The starting design is a 91-residue minibinder that lays its first helix and the edge of a beta sheet against a mostly helical face of its target, the UPF0178 protein RPA2191 from Rhodopseudomonas palustris.

Target sequence: MTDALTRIYVDADACPVKDEVYKVAERHHLPVTLVAGGFIRVPQHPLIERVAAGSGMDAADDWIAERIKPGDIVVTADIPLASRCVKAGATAIAPNGKPFTEESIGMTLAVRNLMTDLRSTGEITGGPRAFSPRDRSTFLSALDSAIRRIARRRAAPT

Starting binder sequence: QSEEDILDQLDFMADYMIDYIEEQVGDEEVEYEFEISEDEEEYEWSEIKYEIEKEKGDYVYYQTMEHYKDEDGDLIFRLSKLIKRKLGEQQ

The predicted pose of the binder on its target:
Amino acid sequence: MTDALTRIYVDADACPVKDEVYKVAERHHLPVTLVAGGFIRVPQHPLIERVAAGSGMDAADDWIAERIKPGDIVVTADIPLASRCVKAGATAIAPNGKPFTEESIGMTLAVRNLMTDLRSTGEITGGPRAFSPRDRSTFLSALDSAIRRIARRRAAPT
Amino acid sequence: QSEEDILDQLDFMADYMIDYIEEQVGDEEVEYEFEISEDEEEYEWSEIKYEIEKEKGDYVYYQTMEHYKDEDGDLIFRLSKLIKRKLGEQQ
Repeated sequence: MTDALTRIYVDADACPVKDEVYKVAERHHLPVTLVAGGFIRVPQHPLIERVAAGSGMDAADDWIAERIKPGDIVVTADIPLASRCVKAGATAIAPNGKPFTEESIGMTLAVRNLMTDLRSTGEITGGPRAFSPRDRSTFLSALDSAIRRIARRRAAPT
Repeated sequence: QSEEDILDQLDFMADYMIDYIEEQVGDEEVEYEFEISEDEEEYEWSEIKYEIEKEKGDYVYYQTMEHYKDEDGDLIFRLSKLIKRKLGEQQ
């Protein structure tokens, strides 16, 4: 097997699991690219790079989607970005550890649109639950397992 | 996924969660329990639970991990319980 090394892209604006990504990436010796609209702090490490994508509303999303390839991973809560990356053959993982699939993206987008409409017309109770240690553990496992699955597929005879 | 790979992942996760909890609570004893949320009820949760005991500093940490199998056949683990106690204390 000869193929490109998996790169982990992080949609870094408001990402709560950057430290978890760093730890899993270090475990697997994988490069991480953190992309944000502007400046973010990142550890000084040979495998970690920072990209300031510019000031456009979708600049970070476009930067990632234009470069991501099959076998790469994107960490994002942004459903439109996740959709673009999955359609490109990459793996998308939300910070709460849930994978995006073509089927789940369709259902997630429909629920999001309904909630947006209800908020526009009246009262909606509830908000996002606090990001918990349980969510962090699920994310660690999901990212680690995705990396291992990608590695298994690259090692398989073709 | 081999049993060796499972235990290796669980060991990594348990160490990370200890470091995380130390940063959050410092010198306190804690007990957290996390239930399956509504959006997780659709998963095929295993009846097998993994219990990991680790000592760090003056404390012992007990962690329980639950798991389900995702669409690709991989096991996805999550923390369901974490207890931090001072070493030598009994309940």

Along the binder's helix, Phe12, Met13, Tyr16, Met17 and Tyr20 form the main packing surface. Its fourth strand makes backbone hydrogen bonds to target Ser137, Ser141 and Ser145, while acidic side chains around the rim pair with the target's arginines and Lys98. All structures and outcomes here come from computation, and no affinity has been measured. Each variant is built on and compared with the best design so far, called the parent.

## Position 13

Q: What happens on changing the binder's methionine 13 to tyrosine?

A: The edit is predicted to destabilize the complex greatly, and it is dropped. Met13 rests against target Ser137 and Ser141, whereas the tyrosine variant cannot be placed reliably. A flexible side chain probably fits a space here that a rigid ring cannot.

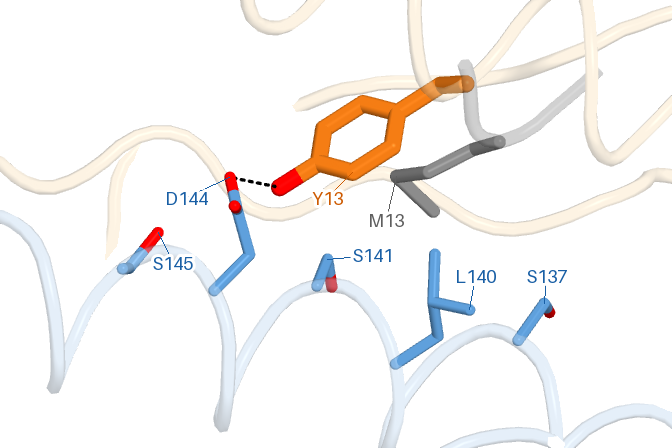
Methionine 13 to tyrosine, with the old side chain in gray, the new one in orange, and target residues including Ser137, Leu140 and Ser141 in blue. Here and below, any dashes link polar atoms that lie close in one sampled model; a bond that most other predictions lack is treated as absent in the text.

## Position 20

Q: How does tyrosine 20 to alanine fare?

A: A large destabilization is predicted, so the parent stays. The binder's Tyr20 lies against target Pro133 and Arg136 and hydrogen-bonds to the latter. With alanine, the modelled arrangement becomes uncertain, plausibly because a methyl group replaces neither the ring's surface nor its hydroxyl.

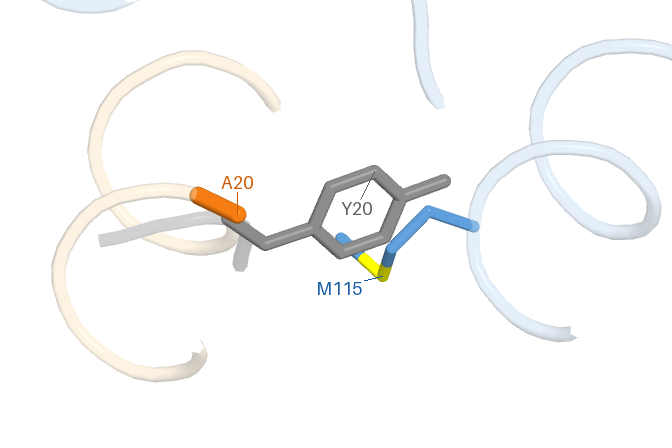
Tyrosine 20 to alanine, with the parent overlaid on the variant and target Met115 drawn.

## Positions 17 and 71

Q: What about methionine 17 to valine together with glutamate 71 to asparagine?

A: Predicted stability is about the same, and neither edit is kept. The shorter valine gives up Met17's packing against target Pro133 and Ser137, while loop position 71 only grazes target Thr101 either way. Other contacts come and go, including new packing of binder Tyr16 on target Arg136, so gains may offset losses.

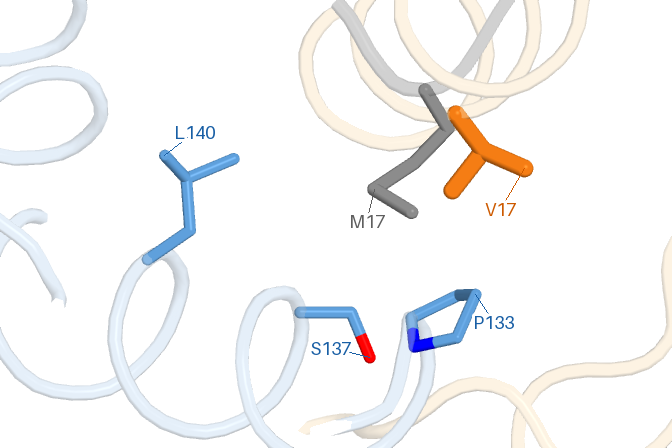
Methionine 17 to valine, beside target Pro133, Ser137 and Leu140.

## Position 65

Q: What does methionine 65 to tryptophan do?

A: It is predicted to stabilize the complex, and this variant becomes the parent. Met65, on the binder's third strand, has no lasting contact with the target, but tryptophan reaches target Ser137. Binder Met13 shifts from that serine to target Leu140, which binder Phe12 releases. The larger ring may fill out the packing between sheet, helix and target.

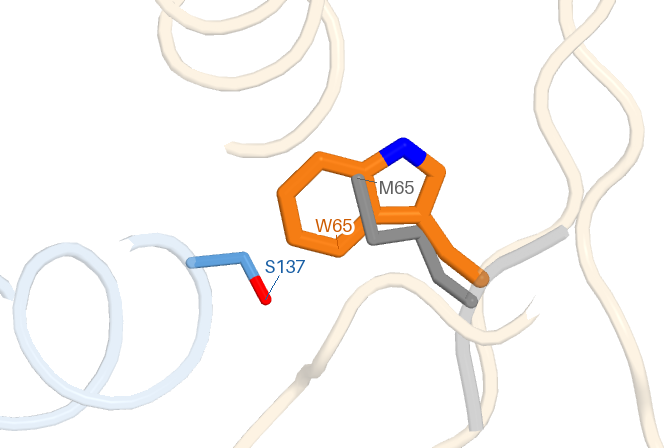
Methionine 65 to tryptophan, next to target Ser137.

## Position 42

Q: How does the complex respond to glutamate 42 to glutamine?

A: The prediction is that this probably destabilizes it, so Glu42 stays. The glutamate sits in a binder loop without a regular target partner, and glutamine only brushes target Lys98. Losing negative charge near a basic surface could matter, as could a lost contact between binder Ile21 and target Pro133, but the contacts give no clear explanation.

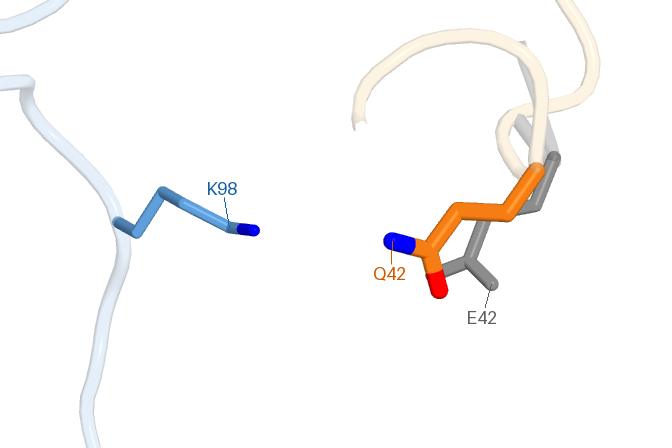
Glutamate 42 to glutamine, with target Lys98.

## Position 12

Q: What follows from phenylalanine 12 to glutamine?

A: The complex is predicted to be strongly destabilized, and the parent stands. The binder's Phe12 covers target Lys23, Val24 and Arg27, while the glutamine variant has no dependable placement. Valine and the hydrocarbon stems of lysine and arginine make a greasy patch that likely suits a ring better than a polar amide.

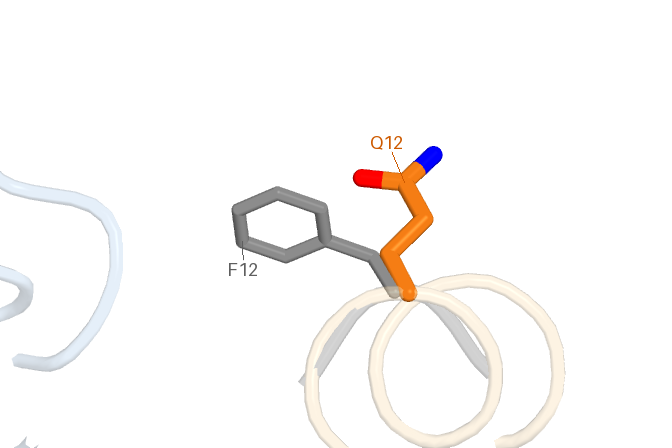
Phenylalanine 12 to glutamine, with the parent overlaid on the variant and no target residue drawn.

## Position 9

Q: What is the effect of glutamine 9 to histidine?

A: This edit is predicted to stabilize the complex and joins Trp65 in the parent. In the outgoing parent, Gln9 on the binder's helix touches and hydrogen-bonds to target Asp144. Histidine does the same with both Asp144 and target Ser141. Bridging the two may outweigh the loss of binder Leu75's backbone bond to target Ser145.

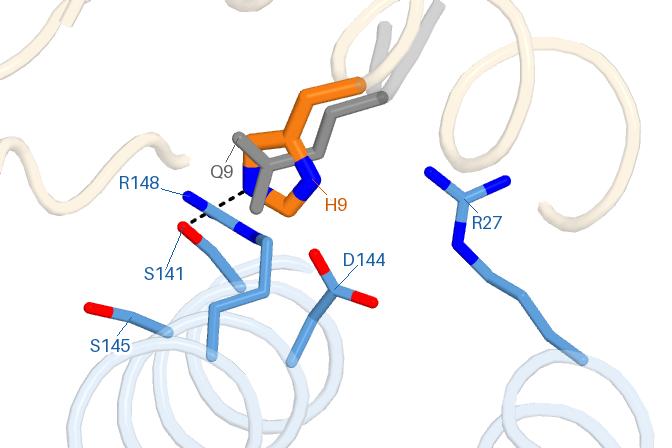
Glutamine 9 to histidine, among target Ser141, Asp144, Ser145 and Arg148.

## Position 35

Q: Where does glutamate 35 to aspartate lead?

A: It leaves predicted stability essentially unchanged and is not carried forward. This binder loop residue bonds to target Arg134 through its backbone in both versions, which probably makes side-chain length unimportant.

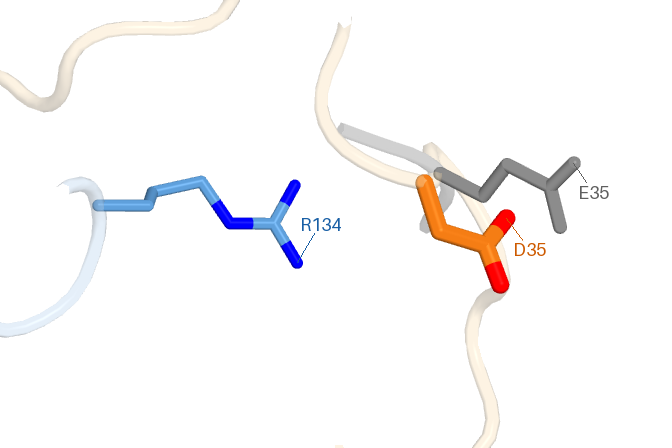
Glutamate 35 to aspartate, beside target Arg134.

## Position 72

Q: How does aspartate 72 to threonine compare?

A: The variant is predicted to be about as stable as the parent, which stays. The binder's loop aspartate forms salt bridges with target Arg149 and Arg153. Threonine instead hydrogen-bonds to Arg149 and leans on target Pro99. Neighbouring salt bridges also go, while binder Asp8 gains one with target Arg148, suggesting that the rim can trade interactions.

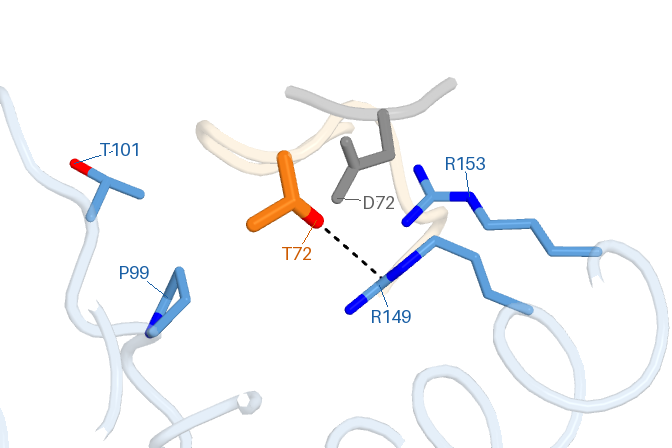
Aspartate 72 to threonine, with target Pro99, Thr101, Arg149 and Arg153.

## Position 78

Q: What comes of arginine 78 to glutamine?

A: No real change in stability is predicted, and the edit is set aside. Arg78, on the binder's fourth strand, lies against target Thr138 and Arg134, putting like charges close together. Glutamine removes that repulsion and hydrogen-bonds to both residues. Losses elsewhere, including salt bridges to target Arg149 and Arg153, may cancel the benefit.

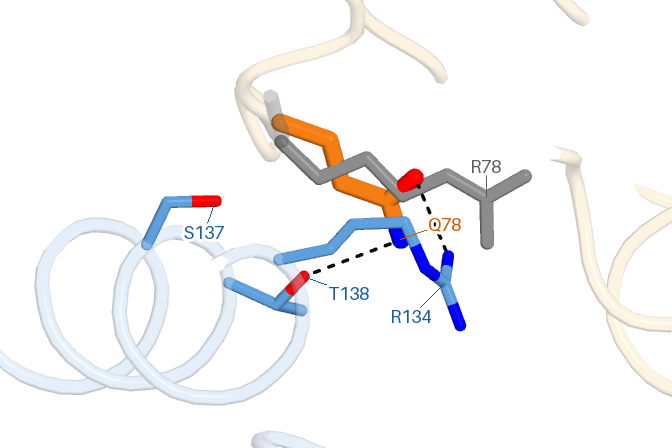
Arginine 78 to glutamine, near target Arg134, Ser137 and Thr138.

## Positions 9 and 78

Q: What happens when histidine 9 to arginine is paired with arginine 78 to valine?

A: Together they are predicted to stabilize the complex, and both enter the parent. Where His9 hydrogen-bonds to target Ser141 and Asp144, Arg9 forms a salt bridge with Asp144 and bonds to Ser141 and Ser145. It also rests against target Arg148 despite their shared charge.

Binder Val78 keeps the packing on target Arg134 and Thr138 without the positive charge, and valine generally suits a beta strand. Binder Leu75 also regains its backbone bond to target Ser145. Neither edit is tested alone, so the credit belongs to the pair.

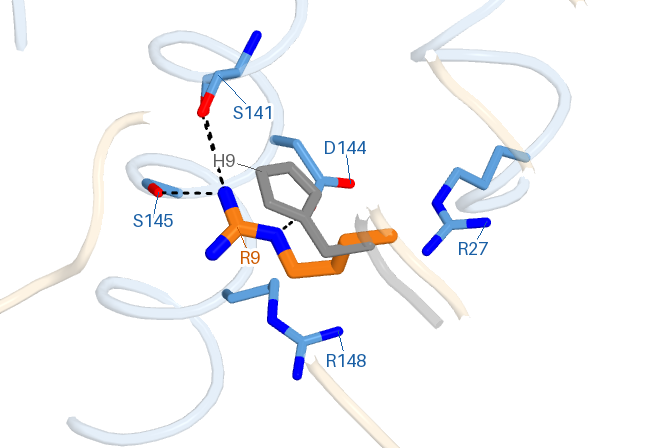
Histidine 9 to arginine, among target Ser141, Asp144, Ser145 and Arg148.

## Position 65 again

Q: How does tryptophan 65 to phenylalanine turn out?

A: Predicted stability holds roughly level, so Trp65 remains. The smaller ring only skims target Ser137, but binder Met13 returns to that serine and binder Phe12 to target Leu140. The neighbours seem able to adjust to either aromatic ring, so close contact from position 65 may not be essential.

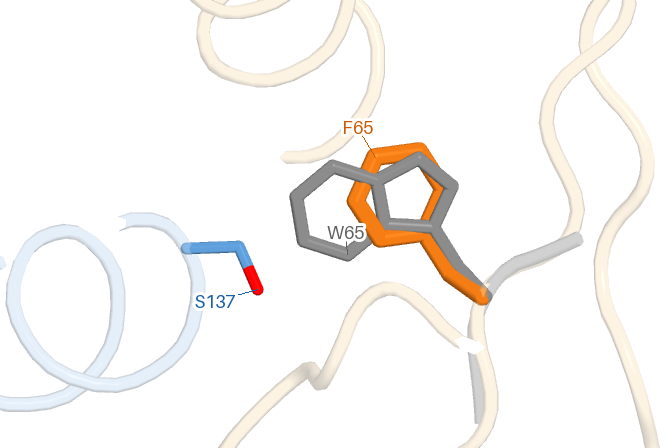
Tryptophan 65 to phenylalanine, next to target Ser137.

## Positions 39 and 76

Q: What do aspartate 39 to asparagine and isoleucine 76 to glutamine do together?

A: They are predicted to destabilize the complex severely, and both are dropped. In the binder's loop, Asn39 loses the aspartate's salt bridge to target Lys98. On the fourth strand, Ile76's nonpolar contact with target Ala142 gives way to glutamine hydrogen bonds with target Ser141, Ser145 and the Ala142 backbone.

The binder also shifts, and its Phe12 and Met17 lose contact with target Lys23 and Pro133, respectively. The new hydrogen bonds may come at the cost of overall fit, though either edit could be responsible.

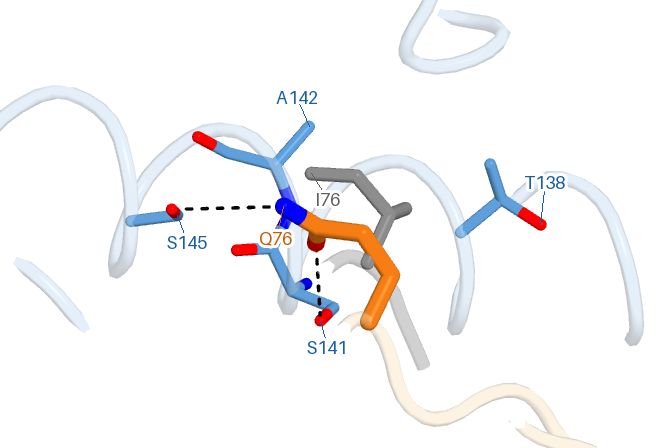
Isoleucine 76 to glutamine, with target Thr138, Ser141, Ala142 and Ser145.

## Positions 8 and 75

Q: What about aspartate 8 to glutamine alongside leucine 75 to tyrosine?

A: The pair is predicted to be roughly neutral and is not kept. On the binder's helix, Gln8 retains only a glancing contact with target Arg27 in place of a salt bridge. Binder position 75 bonds to target Ser145 through its backbone, which tyrosine can do just as leucine does.

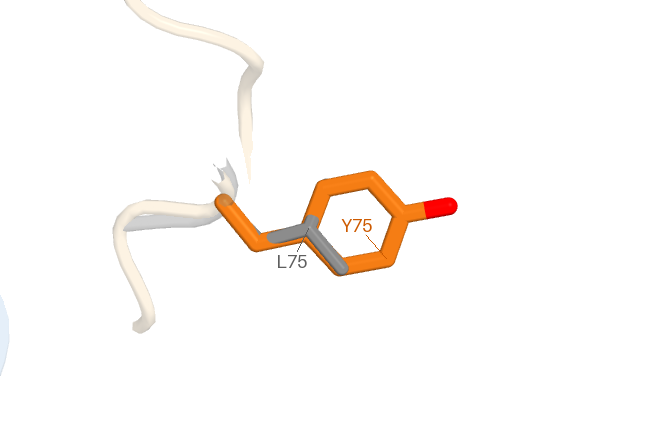
Leucine 75 to tyrosine, with no target residue near enough to draw.

## Position 1

Q: What results from glutamine 1 to aspartate?

A: The complex is predicted to be about equally stable, and the parent is retained. Aspartate turns a faint contact with target Arg148 into a salt bridge. An ion pair at the binder's presumably mobile tip may be worth little, and binder Glu40 meanwhile loses its bridge to target Lys98.

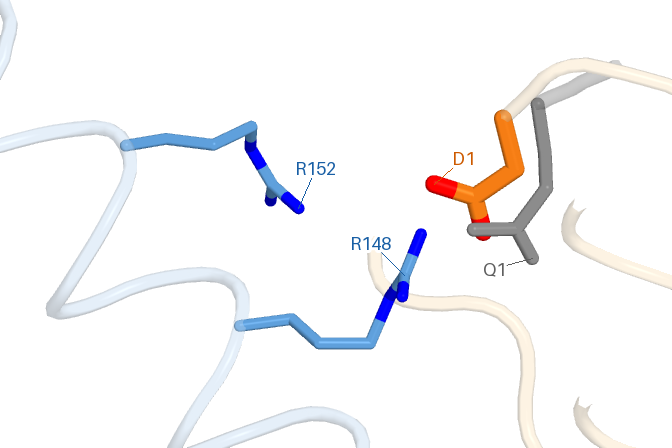
Glutamine 1 to aspartate, near target Arg148 and Arg152.

## What this target wants

The best design is the variant that introduces Arg9 and Val78. Relative to the start, it carries glutamine 9 to arginine, methionine 65 to tryptophan and arginine 78 to valine. Together these are predicted to stabilize the complex greatly, and the interface is modelled with confidence.

Final binder sequence: QSEEDILDRLDFMADYMIDYIEEQVGDEEVEYEFEISEDEEEYEWSEIKYEIEKEKGDYVYYQTWEHYKDEDGDLIFVLSKLIKRKLGEQQ

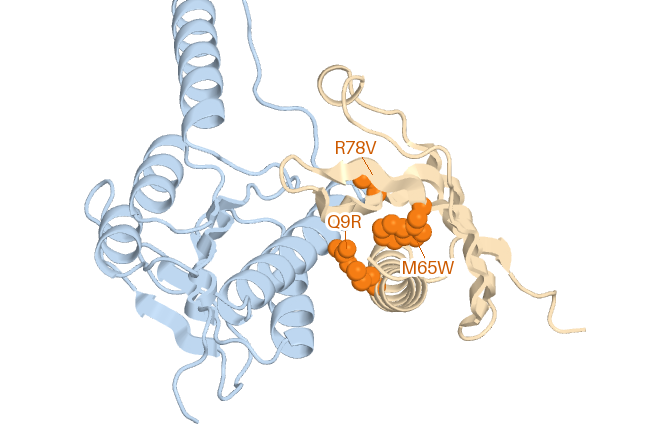
The whole final complex, with the target in pale blue, the binder in pale orange and side chains that differ from the start as orange spheres.

The predictions favor a binder helix with aromatic rings at position 12, over target Lys23, Val24 and Arg27, and at position 20, against target Pro133 and Arg136. Between them lie a flexible Met13 and Tyr16, which bonds to target Glu20 but is never varied. Binder position 9 suits a hydrogen-bond donor that reaches both target Ser141 and Asp144, with arginine doing best when paired with valine at 78.

On the binder's sheet, they favor an aromatic residue at 65 and a fourth strand whose backbone meets the target's row of serines. An acidic rim complements the target's positive charge, although several of its salt bridges appear exchangeable and an added one need not help.

The predictions argue against tyrosine at binder position 13, glutamine at 12, alanine at 20, and neutralizing Asp39 while making Ile76 polar. With less certainty, they also favor keeping the charge on binder Glu42.